# An antibody Fv against a Francisella ABM domain

The starting design is an antibody Fv whose heavy chain (HC) lies along a β-strand of the target while its light chain (LC) meets the neighbouring loops. The target is an ABM domain-containing protein from Francisella, possibly just one domain of it. All structures and binding effects here are predictions from computer-built interfaces, not measurements.

Target sequence: MSEKIIVFVRLDSKNGRNSELYELAKKLIEPINSELGCIHYELGCNKDGTVFEVITFTDENSHKVHMDSKHVQNFLAEIKDLDVEIEIEKFKACT

Starting design: VH: QVQLQESGPGLVQPSQSLSITCTVSGFSLSYAGVHWVRQSPGKGLEWLGVIWPFGQTRYNAAFISRLSISKDNSKSQVFFKMNSLQTNDTAIYFCVRLSRLRGPYSYWGQGTLVTVSA VL: DVLMTQTPLSLPVSLGDQASISCRSSQTLANEHGVTNLEWYLQKPGQSPKLLIYKVSNLESGVPDRFSGSGSGTDFTLKISRVEAADLGVYYCFQTQKHPYTFGGGTKLEIK

Modelled complex:
């Protein structure tokens, strides 16, 4: 039985375009929530404008499928001009 | 524990290329960026560039014409290449992890000295 | 590029003195939400720089509370309330607000 995993992502536009970054990330809400292996997806931002995502996957393979998905690949292409700093942490859920 | 370690050539002749390998442990290159910084005598510290988890790079504009950063996530290695070295490129070169999610917020390699001399 | 100017370049002290190091940026370092990514590092001879302070005033884990950071806009200060031998070395300010990231020129804290 594969363990659930929780992924936390920090995104920060280093050319000051976090509002645009957030709007592009909003396009991911429906496709990510439609992934069979996605249990939960939250998109938010801090007062400093930094964009955060929290995603729970059913297993490691579901995370890999998410990373290879067309909607994620399209998002990464769309943010190329925004000079985005990306940092990711992954946790196994304690269940 | 997070560790970074640079391995470079030591001595390079002018007009040659510099290649340095940063080997990391205690974290995944798929989840964190790796920055490059150098320290030259009398000039202090200079940020050179970064490679992000998905392979995107950003370079200091002063170096962009001759700098290339790449990586192999499966080997936990980041590759730094700089072309057309001159004597003023003599420096200690560091690979650095700058964390912004949680502390510790900065991890530095020991650095590798590169001397550019005819 | 954001130019970071540190003063003084050398700061001779006696142990137990208060020390103050200034860092000035050529541009305002606050983002549109008022957050400033300004850091202070200490480098001892033969060692890599070690982070002391991030986001102007927050101490890194394990850094003694005799260190403090302050400032806003373009003017930033590191203070040491009572200098100890372990505090000697070169101090750098570093901004990670705007690419390219840039360091100050350094301030050497040394014994009189």
């Amino acid at each position: 039985m594969s363990e659930k995993i929780i992924v936390f992502v920090r995104l920060d536009s280093k050319n000051g375009r976090n509002s645009e970054l957030y709007e592009l990330a909003k396009k991911l809400i429906e496709p990510i929530n439609s992934e069979l292996g996605c249990i939960h997806y939250e998109l938010g931002c801090n007062k400093d404008g930094t964009v955060f995502e929290v995603i729970t996957f059913t297993d490691e393979n579901s995370h890999k499928v998410h990373m290879d998905s067309k909607h994620v690949q399209n998002f990464l292409a769309e943010i190329k001009d925004l000079d985005v700093e990306i940092e990711i942490e992954k946790f196994k859920a304690c269940t | 524990q997070v560790q970074l370690q640079e391995s470079g050539p030591g001595l390079v002749q002018p007009s040659q290329s510099l290649s340095i390998t940063c080997t990391v442990s205690g974290f995944s290159l798929s989840y964190a960026g790796v920055h490059w910084v150098r320290q030259s005598p009398g000039k202090g510290l200079e940020w050179l560039g970064v490679i992000w988890p998905f392979g995107q790079t950003r370079y200091n504009a002063a170096f962009i014409s001759r700098l290339s950063i790449s990586k192999d996530n499966s080997k936990s290695q980041v590759f730094f290449k700089m072309n057309s070295l001159q004597t003023n490129d003599t420096a200690i070169y560091f690979c650095v992890r700058l964390s912004r999610l949680r502390g510790p917020y900065s991890y530095w390699g020991q650095g590798t000295l590169v001397t550019v001399s005819a | 590029d954001v130019l970071m100017t540190q003063t003084p370049l050398s700061l001779p002290v006696s142990l137990g003195d208060q020390a103050s190091i200034s860092c000035r940026s050529s541009q305002t370092l606050a983002n549109e939400h008022g957050v400033t990514n300004l850091e202070w590092y200490l480098q001892k001879p033969g060692q890599s720089p070690k982070l002391l302070i991030y986001k102007v005033s927050n101490l890194e884990s394990g850094v003694p509370d005799r260190f403090s950071g302050s400032g806003s806009g373009t003017d930033f200060t590191l203070k040491i309330s009572r200098v100890e031998a372990a505090d000697l070395g070169v101090y750098y300010c570093f901004q990670t607000q705007k690419h390219p990231y840039t360091f100050g020129g350094g301030t050497k804290l040394e014994i009189k």

Numbering is sequential along each chain, with no antibody scheme, and residues without an HC or LC label belong to the target. HC Tyr31, Trp52, Pro53 and Phe54 sit against the strand around Glu85 to Ile88, with HC Phe54 also reaching the helical residues Met67 and Leu76. CDR-H3 covers Phe8, Arg10, Glu87 and Glu89, and the LC meets Lys14 and the Lys47 to Gly49 loop. Each mutant is compared with the working design, the best one so far.

## CDR-H3 and neighbouring loops

HC L98T changes a CDR-H3 leucine that has no steady contact with the target. The mutant is predicted to bind more weakly, and it yields no reliable model of the complex. Contacts cannot explain this, though the leucine may support the loop's shape.

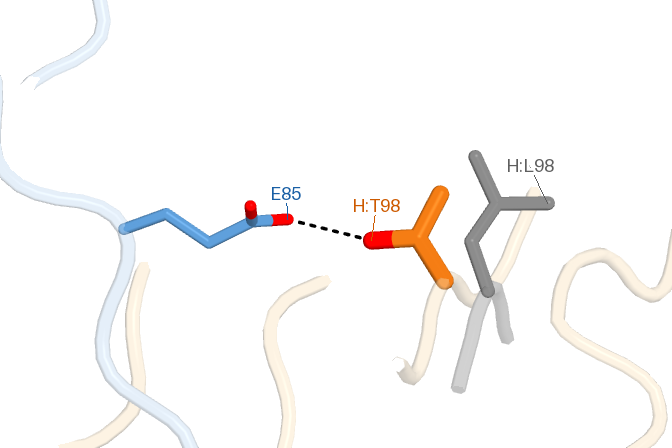
HC L98T near target Glu85, with the old side chain in gray, the new one in orange and target residues in blue. The close-ups each come from a single predicted structure, whose polar contacts are dashed; some don't hold up in repeat predictions, and the text doesn't count them.

HC R97K replaces an arginine that forms a salt bridge with Glu87. The mutation is predicted to be neutral and is not kept. The lysine makes no lasting contact, and HC Arg100 now lies near the like-charged Arg10. The bridge apparently contributes little.

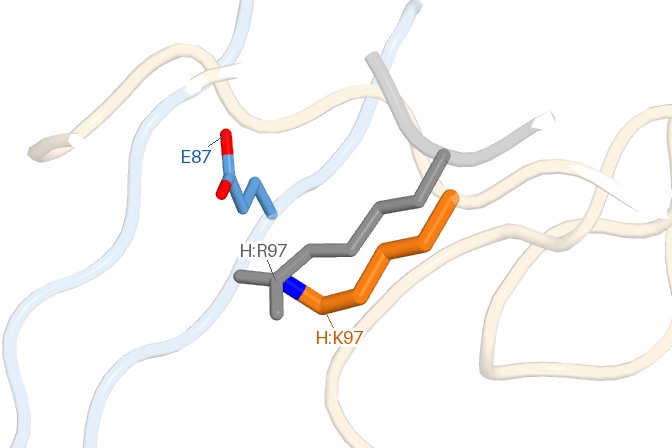
HC R97K with target Glu87.

HC P53V/LC H33G alters a CDR-H2 proline resting on Ile86 and a CDR-L1 histidine lying against Lys47, Asp48 and Gly49. The calculation finds little difference, so the working design stands. The valine only grazes Ile86 and Ile88, and HC Phe54 leaves Ile88. The glycine makes a backbone hydrogen bond with Lys47, which may offset the lost packing.

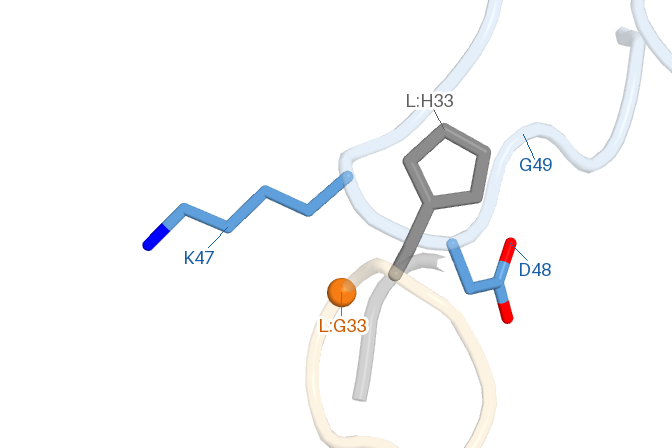
LC H33G with target Lys47, Asp48 and Gly49.

In HC L101Y/R102L, the original leucine packs against Phe8, Arg10 and Glu87 and hydrogen-bonds to Glu87 through its backbone, while the arginine pairs with Glu89. This mutant is strongly disfavored by the calculation, and no dependable pose emerges. Tyrosine may be too bulky here, and leucine cannot pair with a carboxylate, but the two effects are not separated.

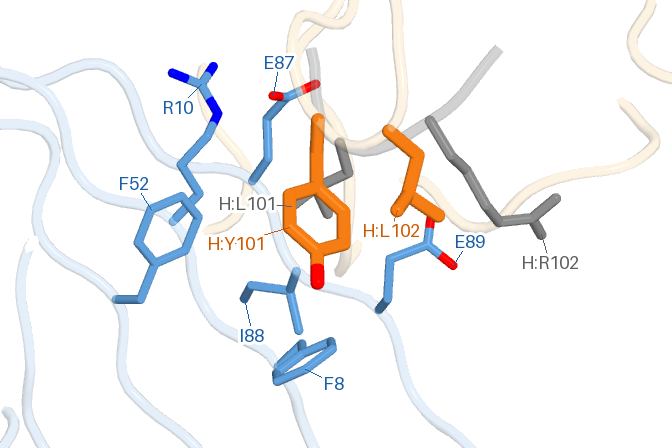
HC L101Y/R102L with target Phe8, Arg10, Phe52 and Glu87 to Glu89.

## CDR-H1 and CDR-H2

HC Q56I changes a CDR-H2 glutamine that only brushes Leu76 and Lys80. The mutant is predicted to bind more tightly and becomes the working design. The isoleucine lightly touches Leu76 and Ile86. HC Tyr31 gains packing on His63 and Met67, while HC Phe54 loses Ile86 and Ile88. A nonpolar side chain plausibly suits this hydrophobic patch, although its slight contacts suggest that the benefit is partly indirect.

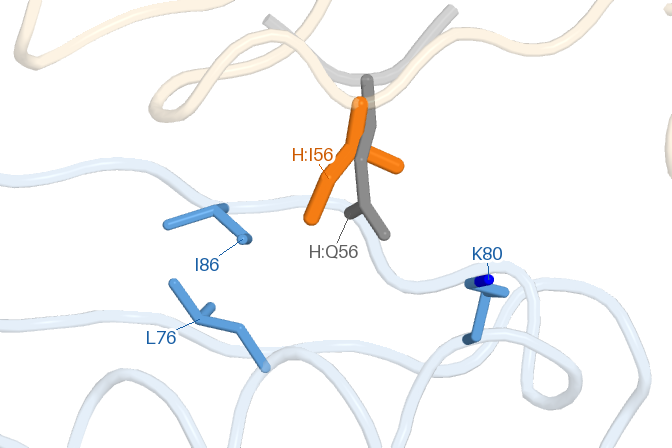
HC Q56I with target Leu76, Lys80 and Ile86.

HC Y31N removes a CDR-H1 ring that lies against His63, Met67, Ile88 and Lys90. The tyrosine also hydrogen-bonds to Lys90 and, backbone to backbone, to Ile88. The change is predicted to be neutral and is set aside. Asparagine keeps only the packing and backbone bond with Ile88. HC Phe54 regains Ile88 as HC Leu101 loses it, and LC Glu32 gains a hydrogen bond to Ser19. The ring therefore seems dispensable.

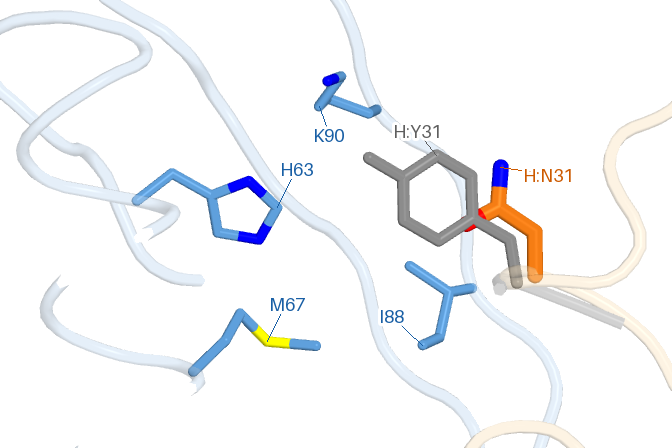
HC Y31N with target His63, Met67, Ile88 and Lys90.

HC P53F/LC N37E replaces the proline on Ile86 and a CDR-L1 asparagine in faint contact with Lys14. Weaker binding is predicted. The phenylalanine packs on Ile86 and Ile88, and HC Phe54 regains Ile86, but HC Tyr31 loses its backbone bond to Ile88, and both HC Tyr31 and HC Phe54 leave Met67. The glutamate sits near Asp12. Crowding at the strand, charge repulsion or both could be responsible.

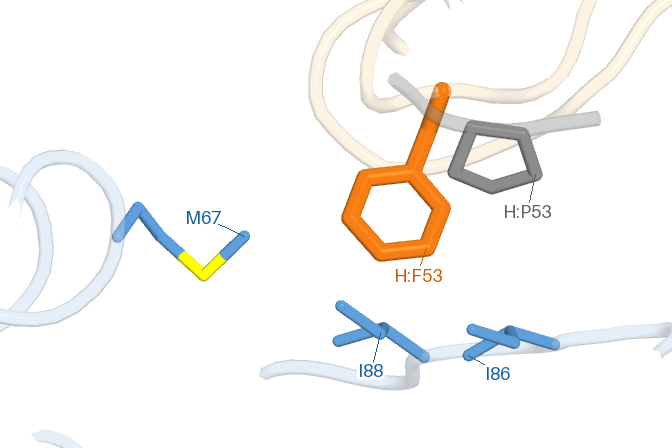
HC P53F with target Met67, Ile86 and Ile88.

## The loop contacts and the flanks of the strand

LC H33F/E60Q changes the histidine on the Lys47 to Gly49 loop and a CDR-L2 glutamate with no steady target contact. The pair is predicted to be beneficial, and both mutations are carried forward. The phenylalanine packs on Asp48 and Gly49, the glutamine still makes no regular contact, and HC Arg97 loses its bridge to Glu87. A nonpolar ring may lie well against the exposed backbone at glycine, or removing a negative charge may help against this acidic surface.

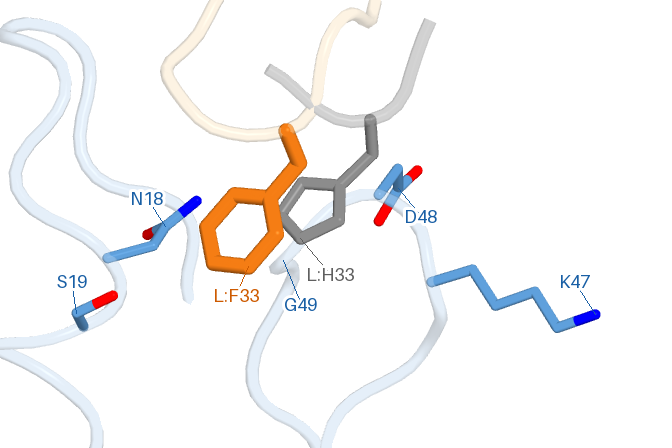
LC H33F with target Asn18, Ser19 and Lys47 to Gly49.

HC R58E reverses the charge of a CDR-H2 arginine that packs against Asp83 and forms a salt bridge with it. The calculation disfavors this mutant. The glutamate remains against Asp83, and LC Tyr101 loses its hydrogen bond to Glu85. Trading attraction for repulsion is the likely cause.

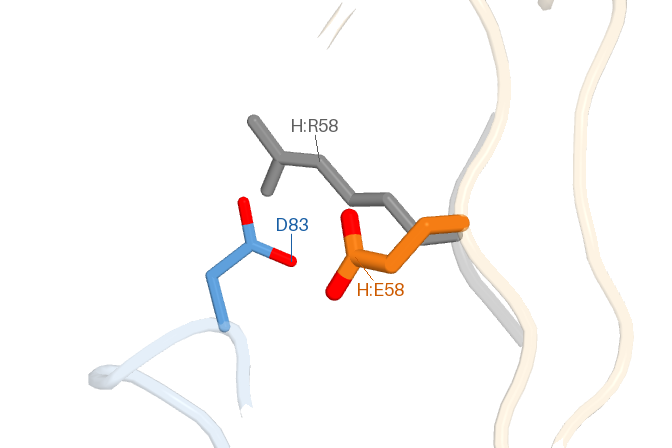
HC R58E with target Asp83.

HC Y31I/LC N37L replaces the tyrosine that contacts His63, Ile88 and Lys90, along with the asparagine at the fringe of Lys14. The mutant is predicted to bind far more weakly, and its placement on the target is uncertain. Since HC position 31 tolerates asparagine, loss of the ring alone is an unlikely explanation. Either the branched isoleucine or the leucine could be at fault.

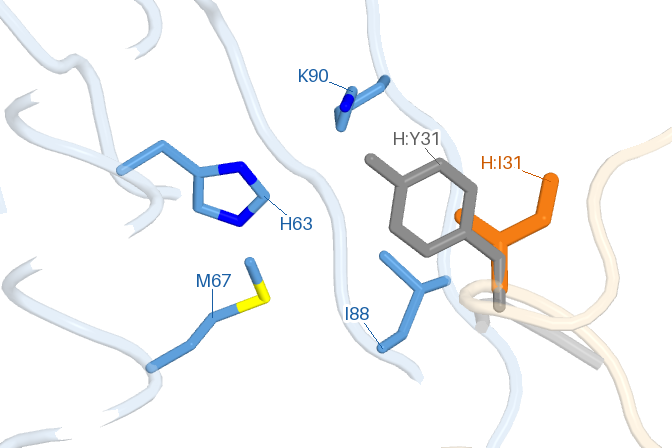
HC Y31I with target His63, Met67, Ile88 and Lys90.

HC P53D/LC N37L combines that same LC mutation near Lys14 with a change to the proline on Ile86. It is predicted to be highly deleterious, again without a trustworthy pose. Aspartate would place a charge against a hydrophobic side chain. However, both mutants containing LC N37L fare badly, so the leucine is also suspect.

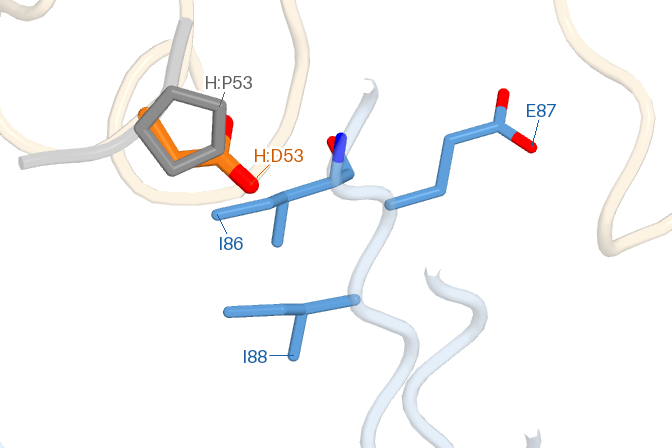
HC P53D with target Ile86, Glu87 and Ile88.

HC R102N/LC V35A/H99M changes the arginine paired with Glu89, a CDR-L1 valine resting on Asp48, and a CDR-L3 histidine that packs on Lys14 and Asp83 and hydrogen-bonds to the latter. The calculation favors this mutant, which becomes the working design. The asparagine only just reaches Glu89, and the alanine still touches Asp48. Methionine keeps the packing on Lys14 and Asp83 and adds a backbone-to-backbone hydrogen bond with Lys14. Its flexibility may let the loop settle, but none of the three mutations can be credited alone.

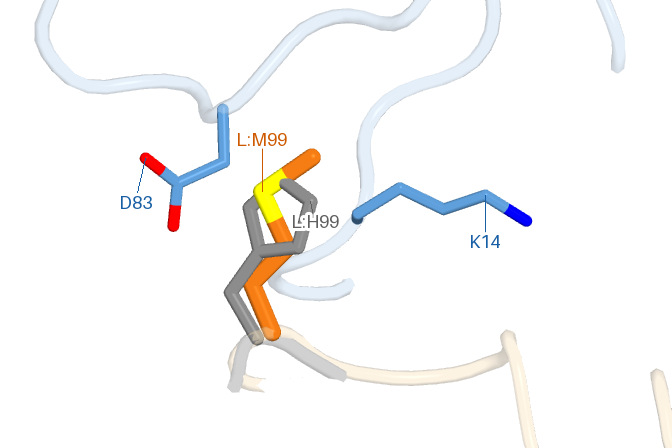
LC H99M with target Lys14 and Asp83.

## The face of the sheet

HC L101D/LC K98F replaces the leucine, now packed against Phe8, Arg10, Phe52 and Glu87 to Glu89, and a CDR-L3 lysine that skims Lys14. The mutant is predicted to bind more weakly. The aspartate forms a salt bridge with Arg10 but sits near Glu87 and gives up the leucine's packing and backbone bond. The phenylalanine meets Asn15. Other contacts shift, and LC Tyr101 loses its bond to Glu85. A new ion pair probably cannot repay the loss of nonpolar cover.

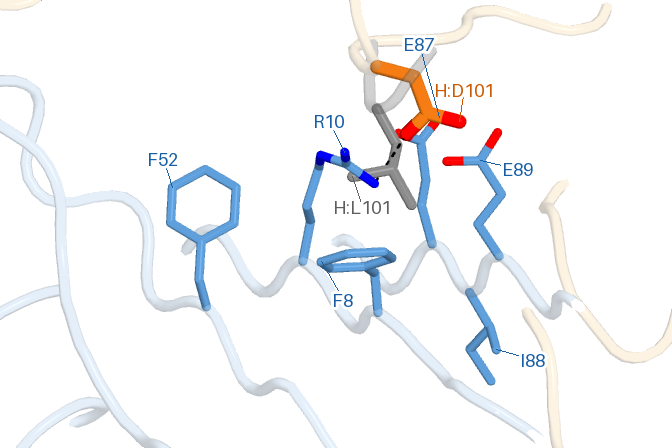
HC L101D with target Phe8, Arg10, Phe52 and Glu87 to Glu89.

HC Y31N/R58K revisits the tyrosine on His63, Ile88 and Lys90 and the arginine paired with Asp83. Tighter binding is predicted, and both mutations join the working design. Asparagine preserves the packing and backbone bond with Ile88, and lysine preserves the salt bridge. HC Phe54 regains Ile88, while HC Leu101 loses Phe52. HC Y31N alone is neutral in an earlier background, so the gain may come from the lysine, the combination or the changed surroundings.

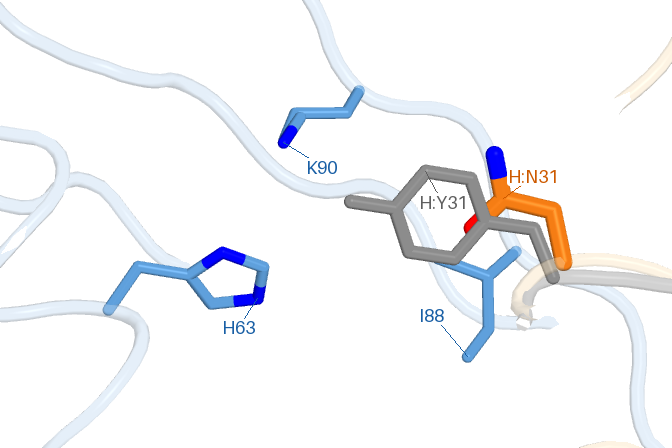
HC Y31N with target His63, Ile88 and Lys90.

HC N31Y/P53V restores tyrosine in place of the asparagine on Ile88 and replaces the proline on Ile86. The calculation strongly disfavors the pair. Tyrosine recovers its contacts with Lys90, but valine makes only glancing contact with the strand. HC Phe54 shifts from Ile88 to Ile86, HC Asn102 loses a hydrogen bond to Glu89, and LC Met99 leaves Asp83. These same two residues occur together in the neutral HC P53V/LC H33G mutant, so context seems to matter, and the contacts do not fully explain so large a drop.

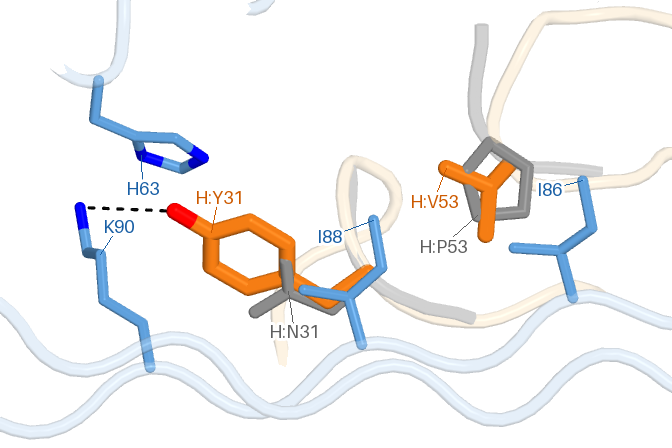
HC N31Y/P53V with target His63, Ile86, Ile88 and Lys90.

HC P53H/L101P changes the proline on Ile86 and the leucine that covers Phe8, Arg10 and Glu87 to Glu89. This mutant is predicted to bind much more weakly, and no convincing complex is obtained. Proline has no backbone NH, which could remove the leucine's hydrogen bond to Glu87, and histidine may crowd the strand.

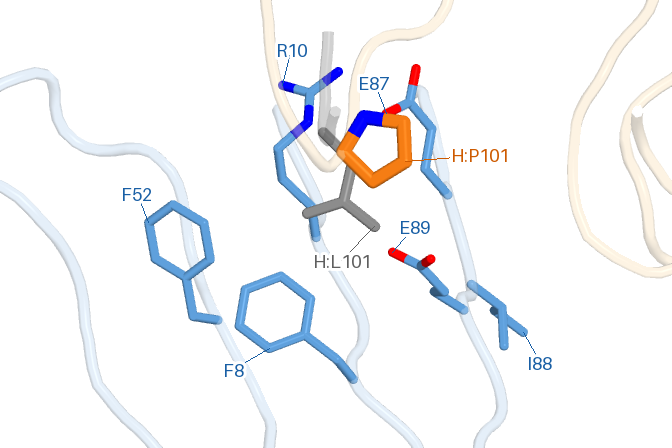
HC L101P with target Phe8, Arg10, Phe52 and Glu87 to Glu89.

HC L101G/N102R removes that same leucine side chain and replaces the asparagine hydrogen-bonded to Glu89. The combination is predicted to be deleterious. Glycine keeps the backbone bond to Glu87 but none of the packing. The arginine pairs with Glu89, and HC Arg97 and HC Ser99 regain polar contacts with Glu87, while LC Tyr101 loses its bond to Glu85. Added polar contacts again seem a poor substitute for the leucine.

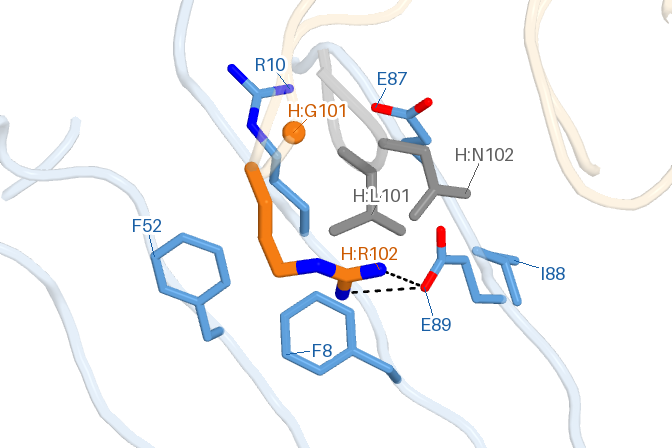
HC L101G/N102R with target Phe8, Arg10, Phe52 and Glu87 to Glu89.

## What the target wants from a binder

The best design overall carries HC Y31N/Q56I/R58K/R102N and LC H33F/V35A/E60Q/H99M. It is predicted to bind far more tightly than the starting design, and its interface is modelled with confidence.

Final design: VH: QVQLQESGPGLVQPSQSLSITCTVSGFSLSNAGVHWVRQSPGKGLEWLGVIWPFGITKYNAAFISRLSISKDNSKSQVFFKMNSLQTNDTAIYFCVRLSRLNGPYSYWGQGTLVTVSA VL: DVLMTQTPLSLPVSLGDQASISCRSSQTLANEFGATNLEWYLQKPGQSPKLLIYKVSNLQSGVPDRFSGSGSGTDFTLKISRVEAADLGVYYCFQTQKMPYTFGGGTKLEIK

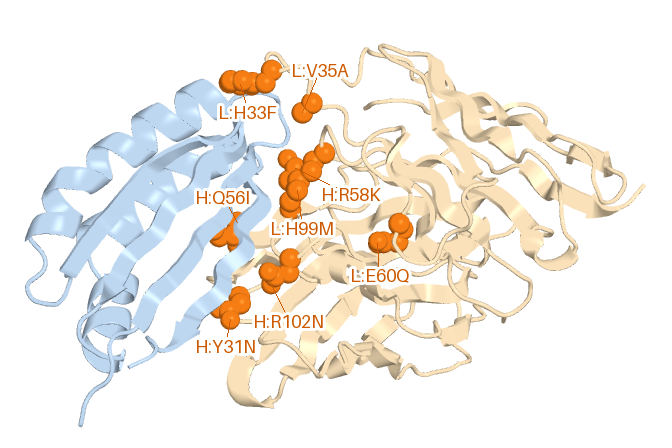
The whole final complex, with the target in pale blue, the binder in pale orange and side chains that differ from the start as orange spheres.

The predictions favor a binder that combines backbone hydrogen bonds to the strand with well-fitted nonpolar packing. HC Leu101 does both, covering Phe8 and Arg10 and bonding to Glu87. HC Asn31 bonds to the Ile88 backbone without needing a large side chain. HC Pro53, Phe54 and Ile56 face the hydrophobic patch of Met67, Leu76, Ile86 and Ile88, while HC Trp52 and LC Tyr101 hold Glu85.

Among the charge pairs, the calculation most clearly favors a positive residue at HC 58, opposite Asp83. The salt bridges to Glu87 and Glu89 appear optional, and a neutral hydrogen-bonding residue serves at HC 102. On the LC, the favored combinations put an aromatic ring at 33 and a small residue at 35 against the Asp48 loop, a neutral residue at 60, and methionine at 99 against Lys14.

The predictions argue against an acid at HC 58 and threonine at HC 98. They also discourage replacing HC Leu101 or LC Asn37 and placing bulky or charged residues at HC 53, although those warnings all rest on paired mutations.